# Side-chain swaps in a minibinder against a MEKHLA domain protein

The target is a MEKHLA domain-containing protein from Gammaproteobacteria, possibly a single domain of it. Its binding site combines helix, strand and loop, with hydrophobic patches among charged residues.

Target sequence: MNVQQHVRLLMQSYHRLLGRPLIDGVDEPSIEEVCNADFALVSHGTEPDPLFNFGNNLALTLFERRLEDFTQLPSRKSSGQTRDADRIRLLDEVARNGYIENYSGVRVSASGRKFEINNAVVWTVGDEHGVYRGQAAKISTWRYLD

Starting minibinder, 92 residues: SEEEKVYTIKISPDHTIEVYGANPENLVDYLEDVLEILREKLEEAEEEGDEEEVEELEDRIYFVLQQLIKARAYIWLKKNGKKKKKKKKKKQ

Computed backbone of the complex, before any changes:
Amino acid sequence: MNVQQHVRLLMQSYHRLLGRPLIDGVDEPSIEEVCNADFALVSHGTEPDPLFNFGNNLALTLFERRLEDFTQLPSRKSSGQTRDADRIRLLDEVARNGYIENYSGVRVSASGRKFEINNAVVWTVGDEHGVYRGQAAKISTWRYLD
Amino acid sequence: SEEEKVYTIKISPDHTIEVYGANPENLVDYLEDVLEILREKLEEAEEEGDEEEVEELEDRIYFVLQQLIKARAYIWLKKNGKKKKKKKKKKQ
């Protein structure tokens, strides 16, 4: 799947579930607009322990990874927590409602820096044929810890 | 088609199960039952202070939740994936 098709699925699924466009005031953003958006955008695939399959420029900066390295990273490994309790709570909400808003959590970059994400939206991604494609997150604010 | 009846579900890094003849709703019911059992076991492991068992159970719960998200998304997307009838009529 090419990047443009994938980004289209992310934005369409977001609009369908959240009732608003991924980028305020832009119904059909270009791939360039999504890549340069002022929020971090990530997604992962459909595997049982999914790998990331997309990250826009801000996400790659925040996680301190190049895209080819980012897409080898299991999304589960991006957490800075010893236990999965917070991730389990997140996934439970997504399983129940298809998405969650205003999520806060802690993530870890490639260099081991922890950062807090805030005001995040996590949603299920699907295509117009009803095929599940994974999950995505829009991270609107963040703050490096230490 | 109705052919893909075998679901292979990974419930931990080294444990998988096969579910036969399931439609998505039956799979959801099964996964919810498994999840309930795992949560009860997790509570017991936490009370006993068995940290290794807690970690293993959290792994299993994570994998079950990922499968549950997939199964529920399939049901929801299939309902919303139906084509709009008035669009088809206008094409005539």

The binder initially rests its second helix against the target's Ile88, Leu91, Ala95 and Tyr132, while its first helix adds salt bridges. All structures and binding outcomes here are computed, not measured. Each mutant is made from, and compared with, the best design so far, called the baseline. Swaps are always in the binder.

## 1. Q66Y and A73Y

Gln66 touches the target's Pro50 and hydrogen-bonds to Gln135, while Ala73 rests on Tyr132. The swaps are expected to help, and this mutant becomes the baseline.

In a shifted pose, Tyr66 lies against the target's His44, Pro50 and Leu91, hydrogen-bonding to the histidine. Tyr73 covers Thr124, Gly126, Gly130 and Val131, and hydrogen-bonds to Arg16 and the backbone of Gly126 and Asp127. Glycines leave room for a flat ring, which may explain the fit, though either tyrosine could supply the gain.

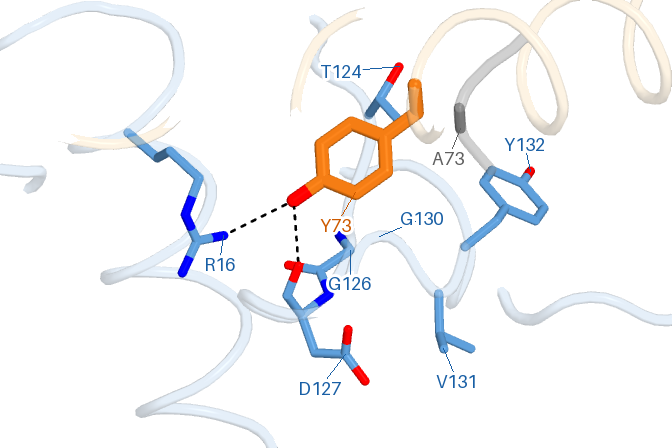
A73Y, with the old side chain gray, the new one orange, and target residues including Arg16, Gly126 and Gly130 blue. The close-ups each come from a single predicted structure, whose polar contacts are dashed; only those that persist from model to model count as bonds in the text.

## 2. L65I and Y73S

Leu65 contacts the target's Leu91 and Asp92, and Tyr73 covers the patch around Gly126. This pair is expected to hurt badly.

The pose moves, leaving Ile65 on the target's Ile88 and Ser73 on Ala95 and Tyr132. Serine is probably too small to replace the ring, but the isoleucine may also contribute.

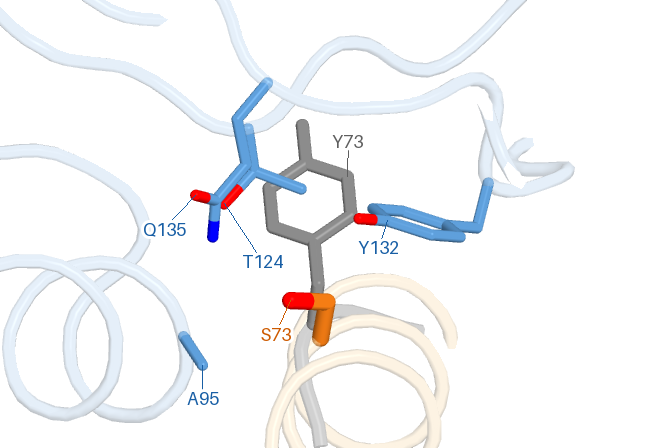
Y73S near the target's Ala95 and Tyr132, with the old binder laid onto the new pose.

## 3. Y62F and L65M

Tyr62 lies against the target's Arg76, Arg87, Ile88 and Leu91, and Leu65 meets Leu91 and Asp92. Together, the swaps are expected to hurt severely.

Phe62 loses the target's Arg76, while Met65 keeps leucine's partners and adds Ile88. Such modest contact changes do not explain the drop.

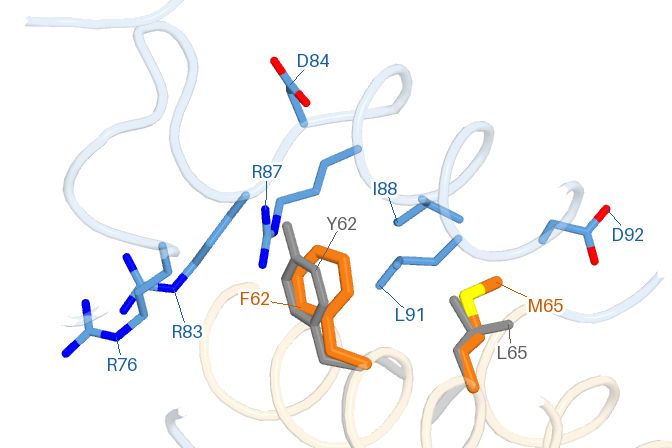
Y62F and L65M beside the target's Arg76, Arg87, Ile88 and Leu91.

## 4. Y73Q and Y74G

Tyr73 spans the target's glycine patch, and Tyr74 touches Gly130. Removing both rings is expected to hurt greatly.

The binder shifts, with Gln73 reaching only the target's Tyr132 and Gly74 hardly meeting Gly130. Lost packing is a plausible cause, and glycine may also loosen the helix.

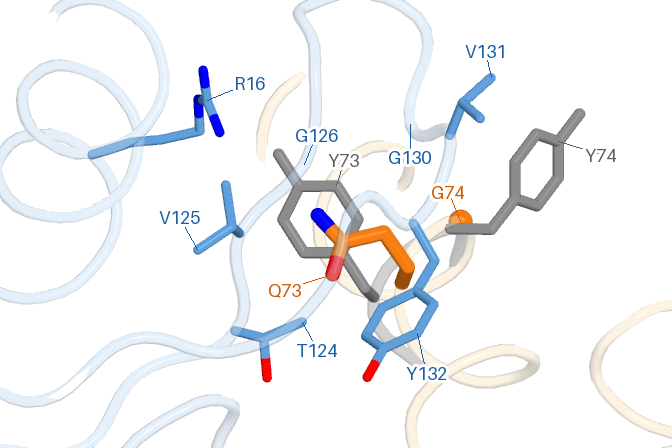
Y73Q and Y74G near the target's Gly126, Gly130 and Tyr132.

## 5. I69K and R72V

Ile69 sits among the target's Val94, Ala95, Thr124 and Tyr132, while Arg72 hydrogen-bonds to the Ala95 backbone. The change is expected to hurt considerably.

Lys69 hydrogen-bonds to the target's Tyr132 and Gln135 but leaves Val94, and Val72 rests on Arg96. The new bonds may not repay the cost of putting a charge in a largely hydrophobic spot.

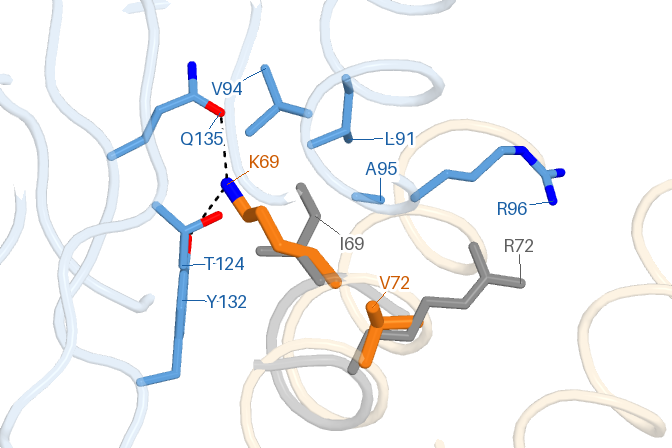
I69K and R72V with the target's Val94, Ala95, Arg96, Tyr132 and Gln135.

## 6. L65V and Y74L

Leu65 reaches the target's Leu91 and Asp92, and Tyr74 leans on Gly130. These swaps, too, are expected to hurt badly.

Leu74 retains its partner, but Val65 keeps only Leu91. Valine is shorter than leucine and less suited to a helix, either of which could matter.

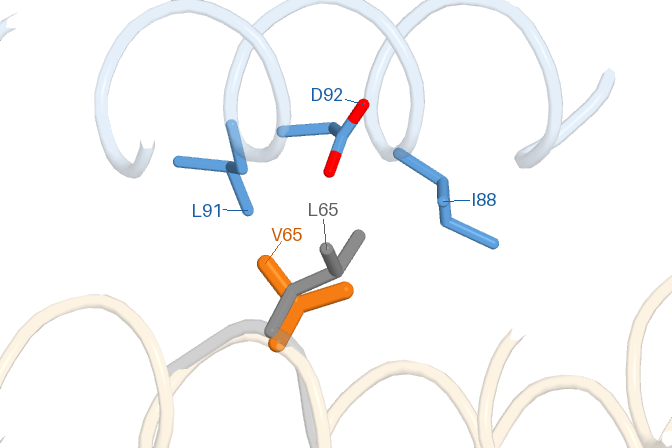
L65V opposite the target's Ile88, Leu91 and Asp92.

## 7. V54F and Y74Q

Val54 touches the target's Arg83, and Tyr74 touches Gly130. The combination is expected to hurt.

Phe54 still meets Arg83, while Gln74 only grazes Gly130. The binder's Glu58 stops packing against Arg83 and Ile88, so the larger ring may be disturbing its neighbour.

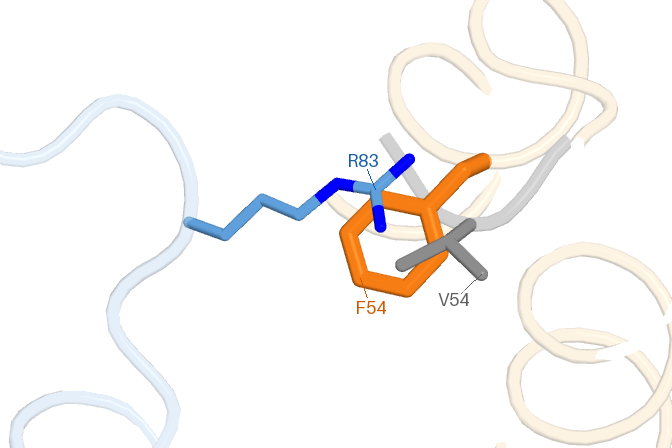
V54F next to the target's Arg83.

## 8. Y62V and L77Y

Tyr62 contacts the target's Arg76, Arg87, Ile88 and Leu91, while Leu77 lies along the loop from Glu128 to Gly130. The pair is expected to help, making this the new baseline.

Val62 keeps the target's Arg87 and Leu91. Tyr77 holds the loop, reaches Arg16 and hydrogen-bonds to the Glu128 backbone, although the binder's Tyr73 loses its backbone bonds. The smaller valine may let the helix settle, or the tyrosine's reach may be useful.

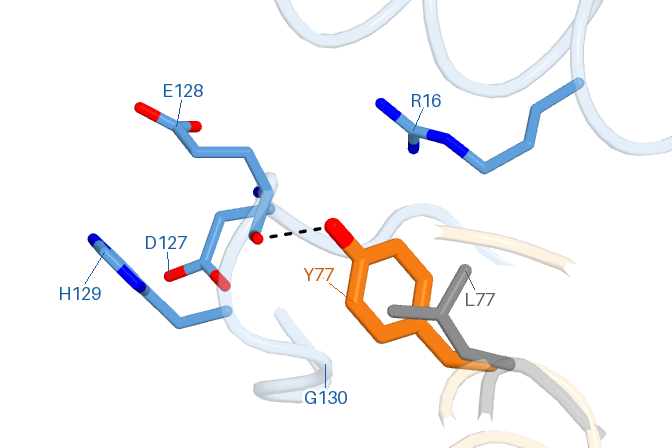
L77Y beside the target's Arg16, Glu128, His129 and Gly130.

## 9. R39K and W76R

Arg39 forms a salt bridge with the target's Asp92, and Trp76 rests on Arg16 and Leu17. The swaps are expected to make little difference, so the baseline stays.

Lys39 preserves the bridge, and the binder's new Arg76 hydrogen-bonds to the backbone of the target's Asn97. Binder Tyr73 regains its backbone bonds as Tyr77 loses its own, so the changes may cancel.

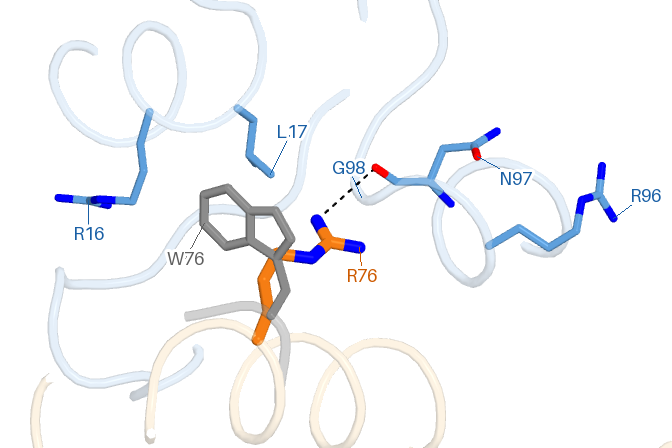
W76R near the target's Arg16, Leu17 and Asn97.

## 10. R39K and Y77T

Arg39 pairs with the target's Asp92, while Tyr77 touches Arg16 and the Glu128 loop. Predicted binding is essentially unchanged, and the baseline is kept.

Lysine again holds the bridge. Thr77 stays on the loop without the Arg16 contact or hydrogen bond, and binder Tyr73 recovers its backbone bonds. A ring at 77 thus seems dispensable, hinting that Val62 mattered in mutant 8.

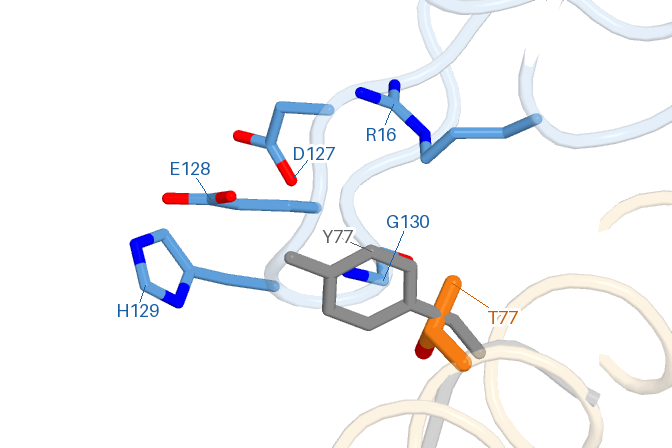
Y77T beside the target's Arg16, Glu128, His129 and Gly130.

## 11. L65I and Y73F

Leu65 now contacts the target's Ile88, Leu91 and Asp92, and Tyr73 covers Leu17, Thr124, Gly126 and Gly130. This mutant's swaps are expected to hurt.

Ile65 loses Ile88, and Phe73 loses Leu17. The decline is milder than with L65I and Y73S, which suggests that the ring is valuable, although the baselines differ.

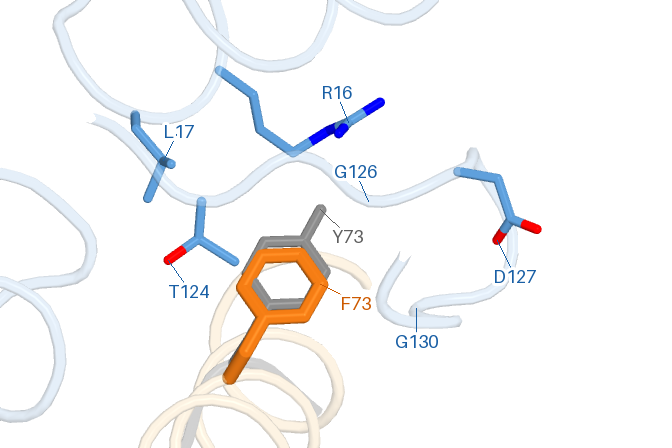
Y73F over the target's Leu17, Thr124, Gly126 and Gly130.

## 12. R72L and Y74F

Arg72 hydrogen-bonds to the backbone of the target's Ala95, while Tyr74 scarcely reaches Gly130. The swaps are expected to be about neutral and are not carried forward.

Leu72 packs against Ala95, and Phe74 brushes His129 and Gly130. Arginine's bond appears replaceable, making Lys69 the likelier problem in mutant 5.

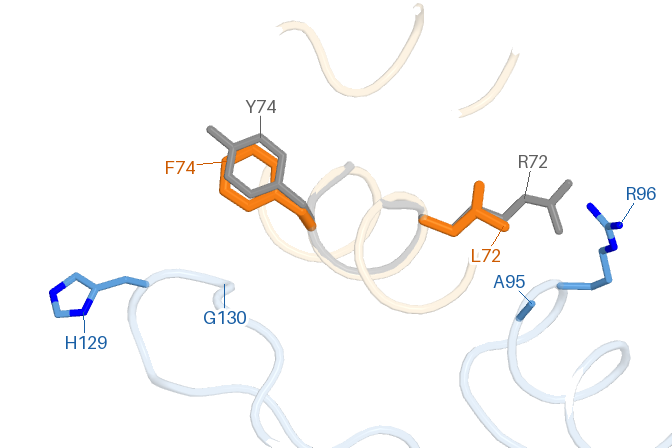
R72L and Y74F near the target's Ala95, His129 and Gly130.

## 13. R39V and Y73E

Arg39 bridges to the target's Asp92, and Tyr73 covers Leu17 and the glycine patch. Replacing both is expected to hurt severely.

Val39 has no stable partner. Glu73 forms a salt bridge with the target's Arg16 but loses Leu17 and Gly130. The new ion pair apparently cannot offset losing both the ring and the old bridge.

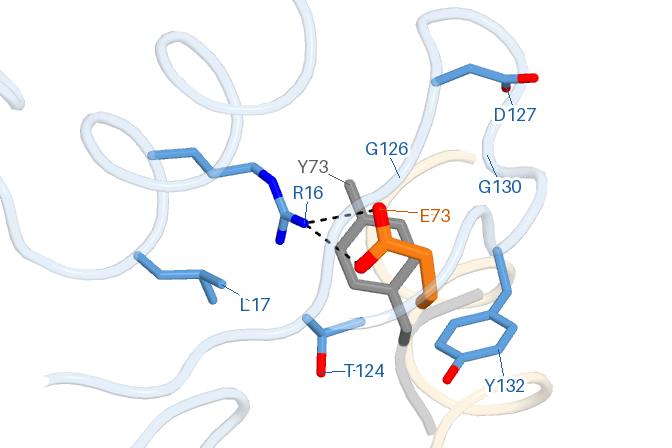
Y73E with the target's Arg16, Leu17, Thr124 and Gly126.

## 14. I61L and L65V

Ile61 and Leu65 share the target's Ile88, and Leu65 also meets Leu91 and Asp92. These conservative swaps are expected to hurt.

Leu61 keeps its contact, whereas Val65 again retains only Leu91. The shorter reach at 65 is a likely cause, though it is not isolated.

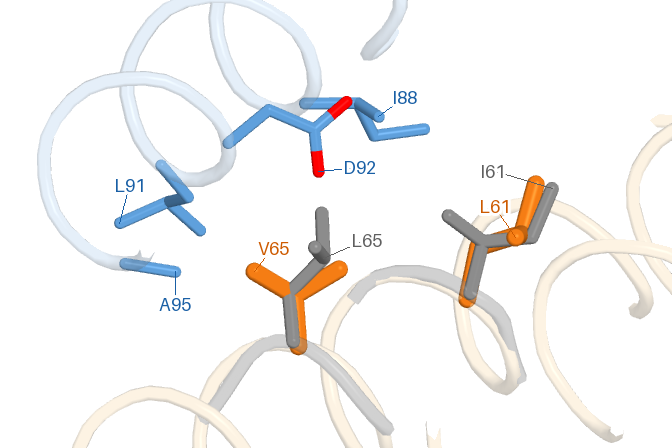
I61L and L65V facing the target's Ile88, Leu91 and Asp92.

## 15. E58S and L65W

Glu58 forms a salt bridge with the target's Arg83, touches Ile88 and hydrogen-bonds to the Asp84 backbone, despite that residue's like charge. Leu65 rests on Ile88, Leu91 and Asp92. The swaps are expected to hurt greatly.

No reliable pose emerges, so new contacts are unknown. Tryptophan may be too bulky, and serine cannot form the salt bridge.

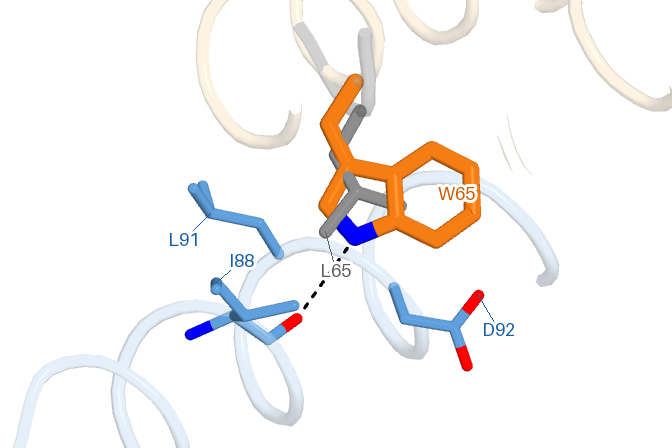
L65W with the target's Ile88, Leu91 and Asp92.

## 16. E46N and K70L

The binder's Glu46 pairs with the target's Arg83, and Lys70 lies against Tyr132. The change is expected to hurt.

Leu70 keeps its partner, but Asn46 has no lasting contact, and binder Glu58 also loses its bridge to Arg83. Leaving that arginine without these partners probably contributes.

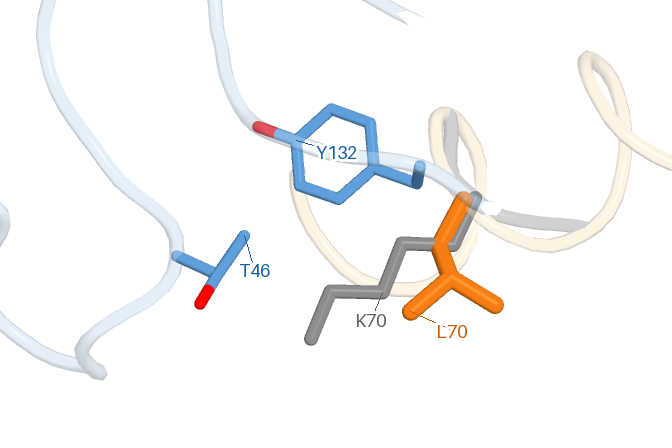
K70L near the target's Thr46 and Tyr132.

## The best design and what the target wants

Mutant 8, carrying Y62V, Q66Y, A73Y and L77Y, is the best design. Its interface is confidently modelled, and it is predicted to bind far better than the start.

Final sequence: SEEEKVYTIKISPDHTIEVYGANPENLVDYLEDVLEILREKLEEAEEEGDEEEVEELEDRIVFVLYQLIKARYYIWYKKNGKKKKKKKKKKQ

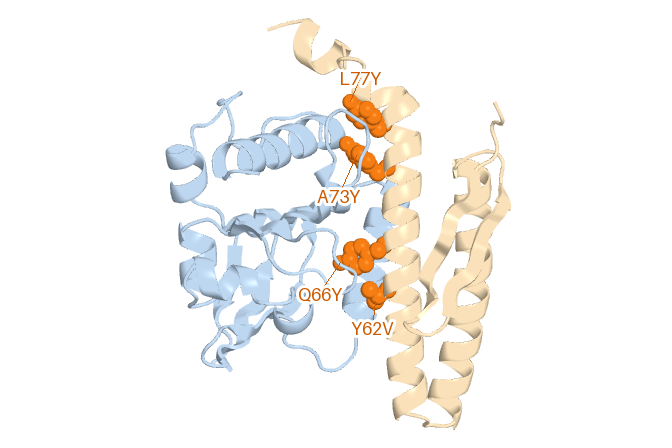
The final complex, with the target pale blue, the binder pale orange, and side chains that differ from the start as orange spheres.

Because swaps came in pairs, preferences at single positions are inferences. The predictions favor a hydrophobic helix face, with binder Ile61, Val62, Leu65 and Ile69 covering the target's Ile88, Leu91, Val94 and Ala95. They also favor tyrosine at 66, against the target's His44 and Pro50, and at 73, over Gly126 and Gly130. Around this core, they favor a positive side chain at 39 for the target's Asp92 and glutamates at 46 and 58 for Arg83.

Binder positions 72, 74, 76 and 77 tolerate some substitutions. The changes to avoid are a charge at 69, a small or non-aromatic polar residue at 73, and loss of the salt bridges to Arg83 and Asp92. Leu65 is best left alone, since every mutant replacing it is predicted to bind less well.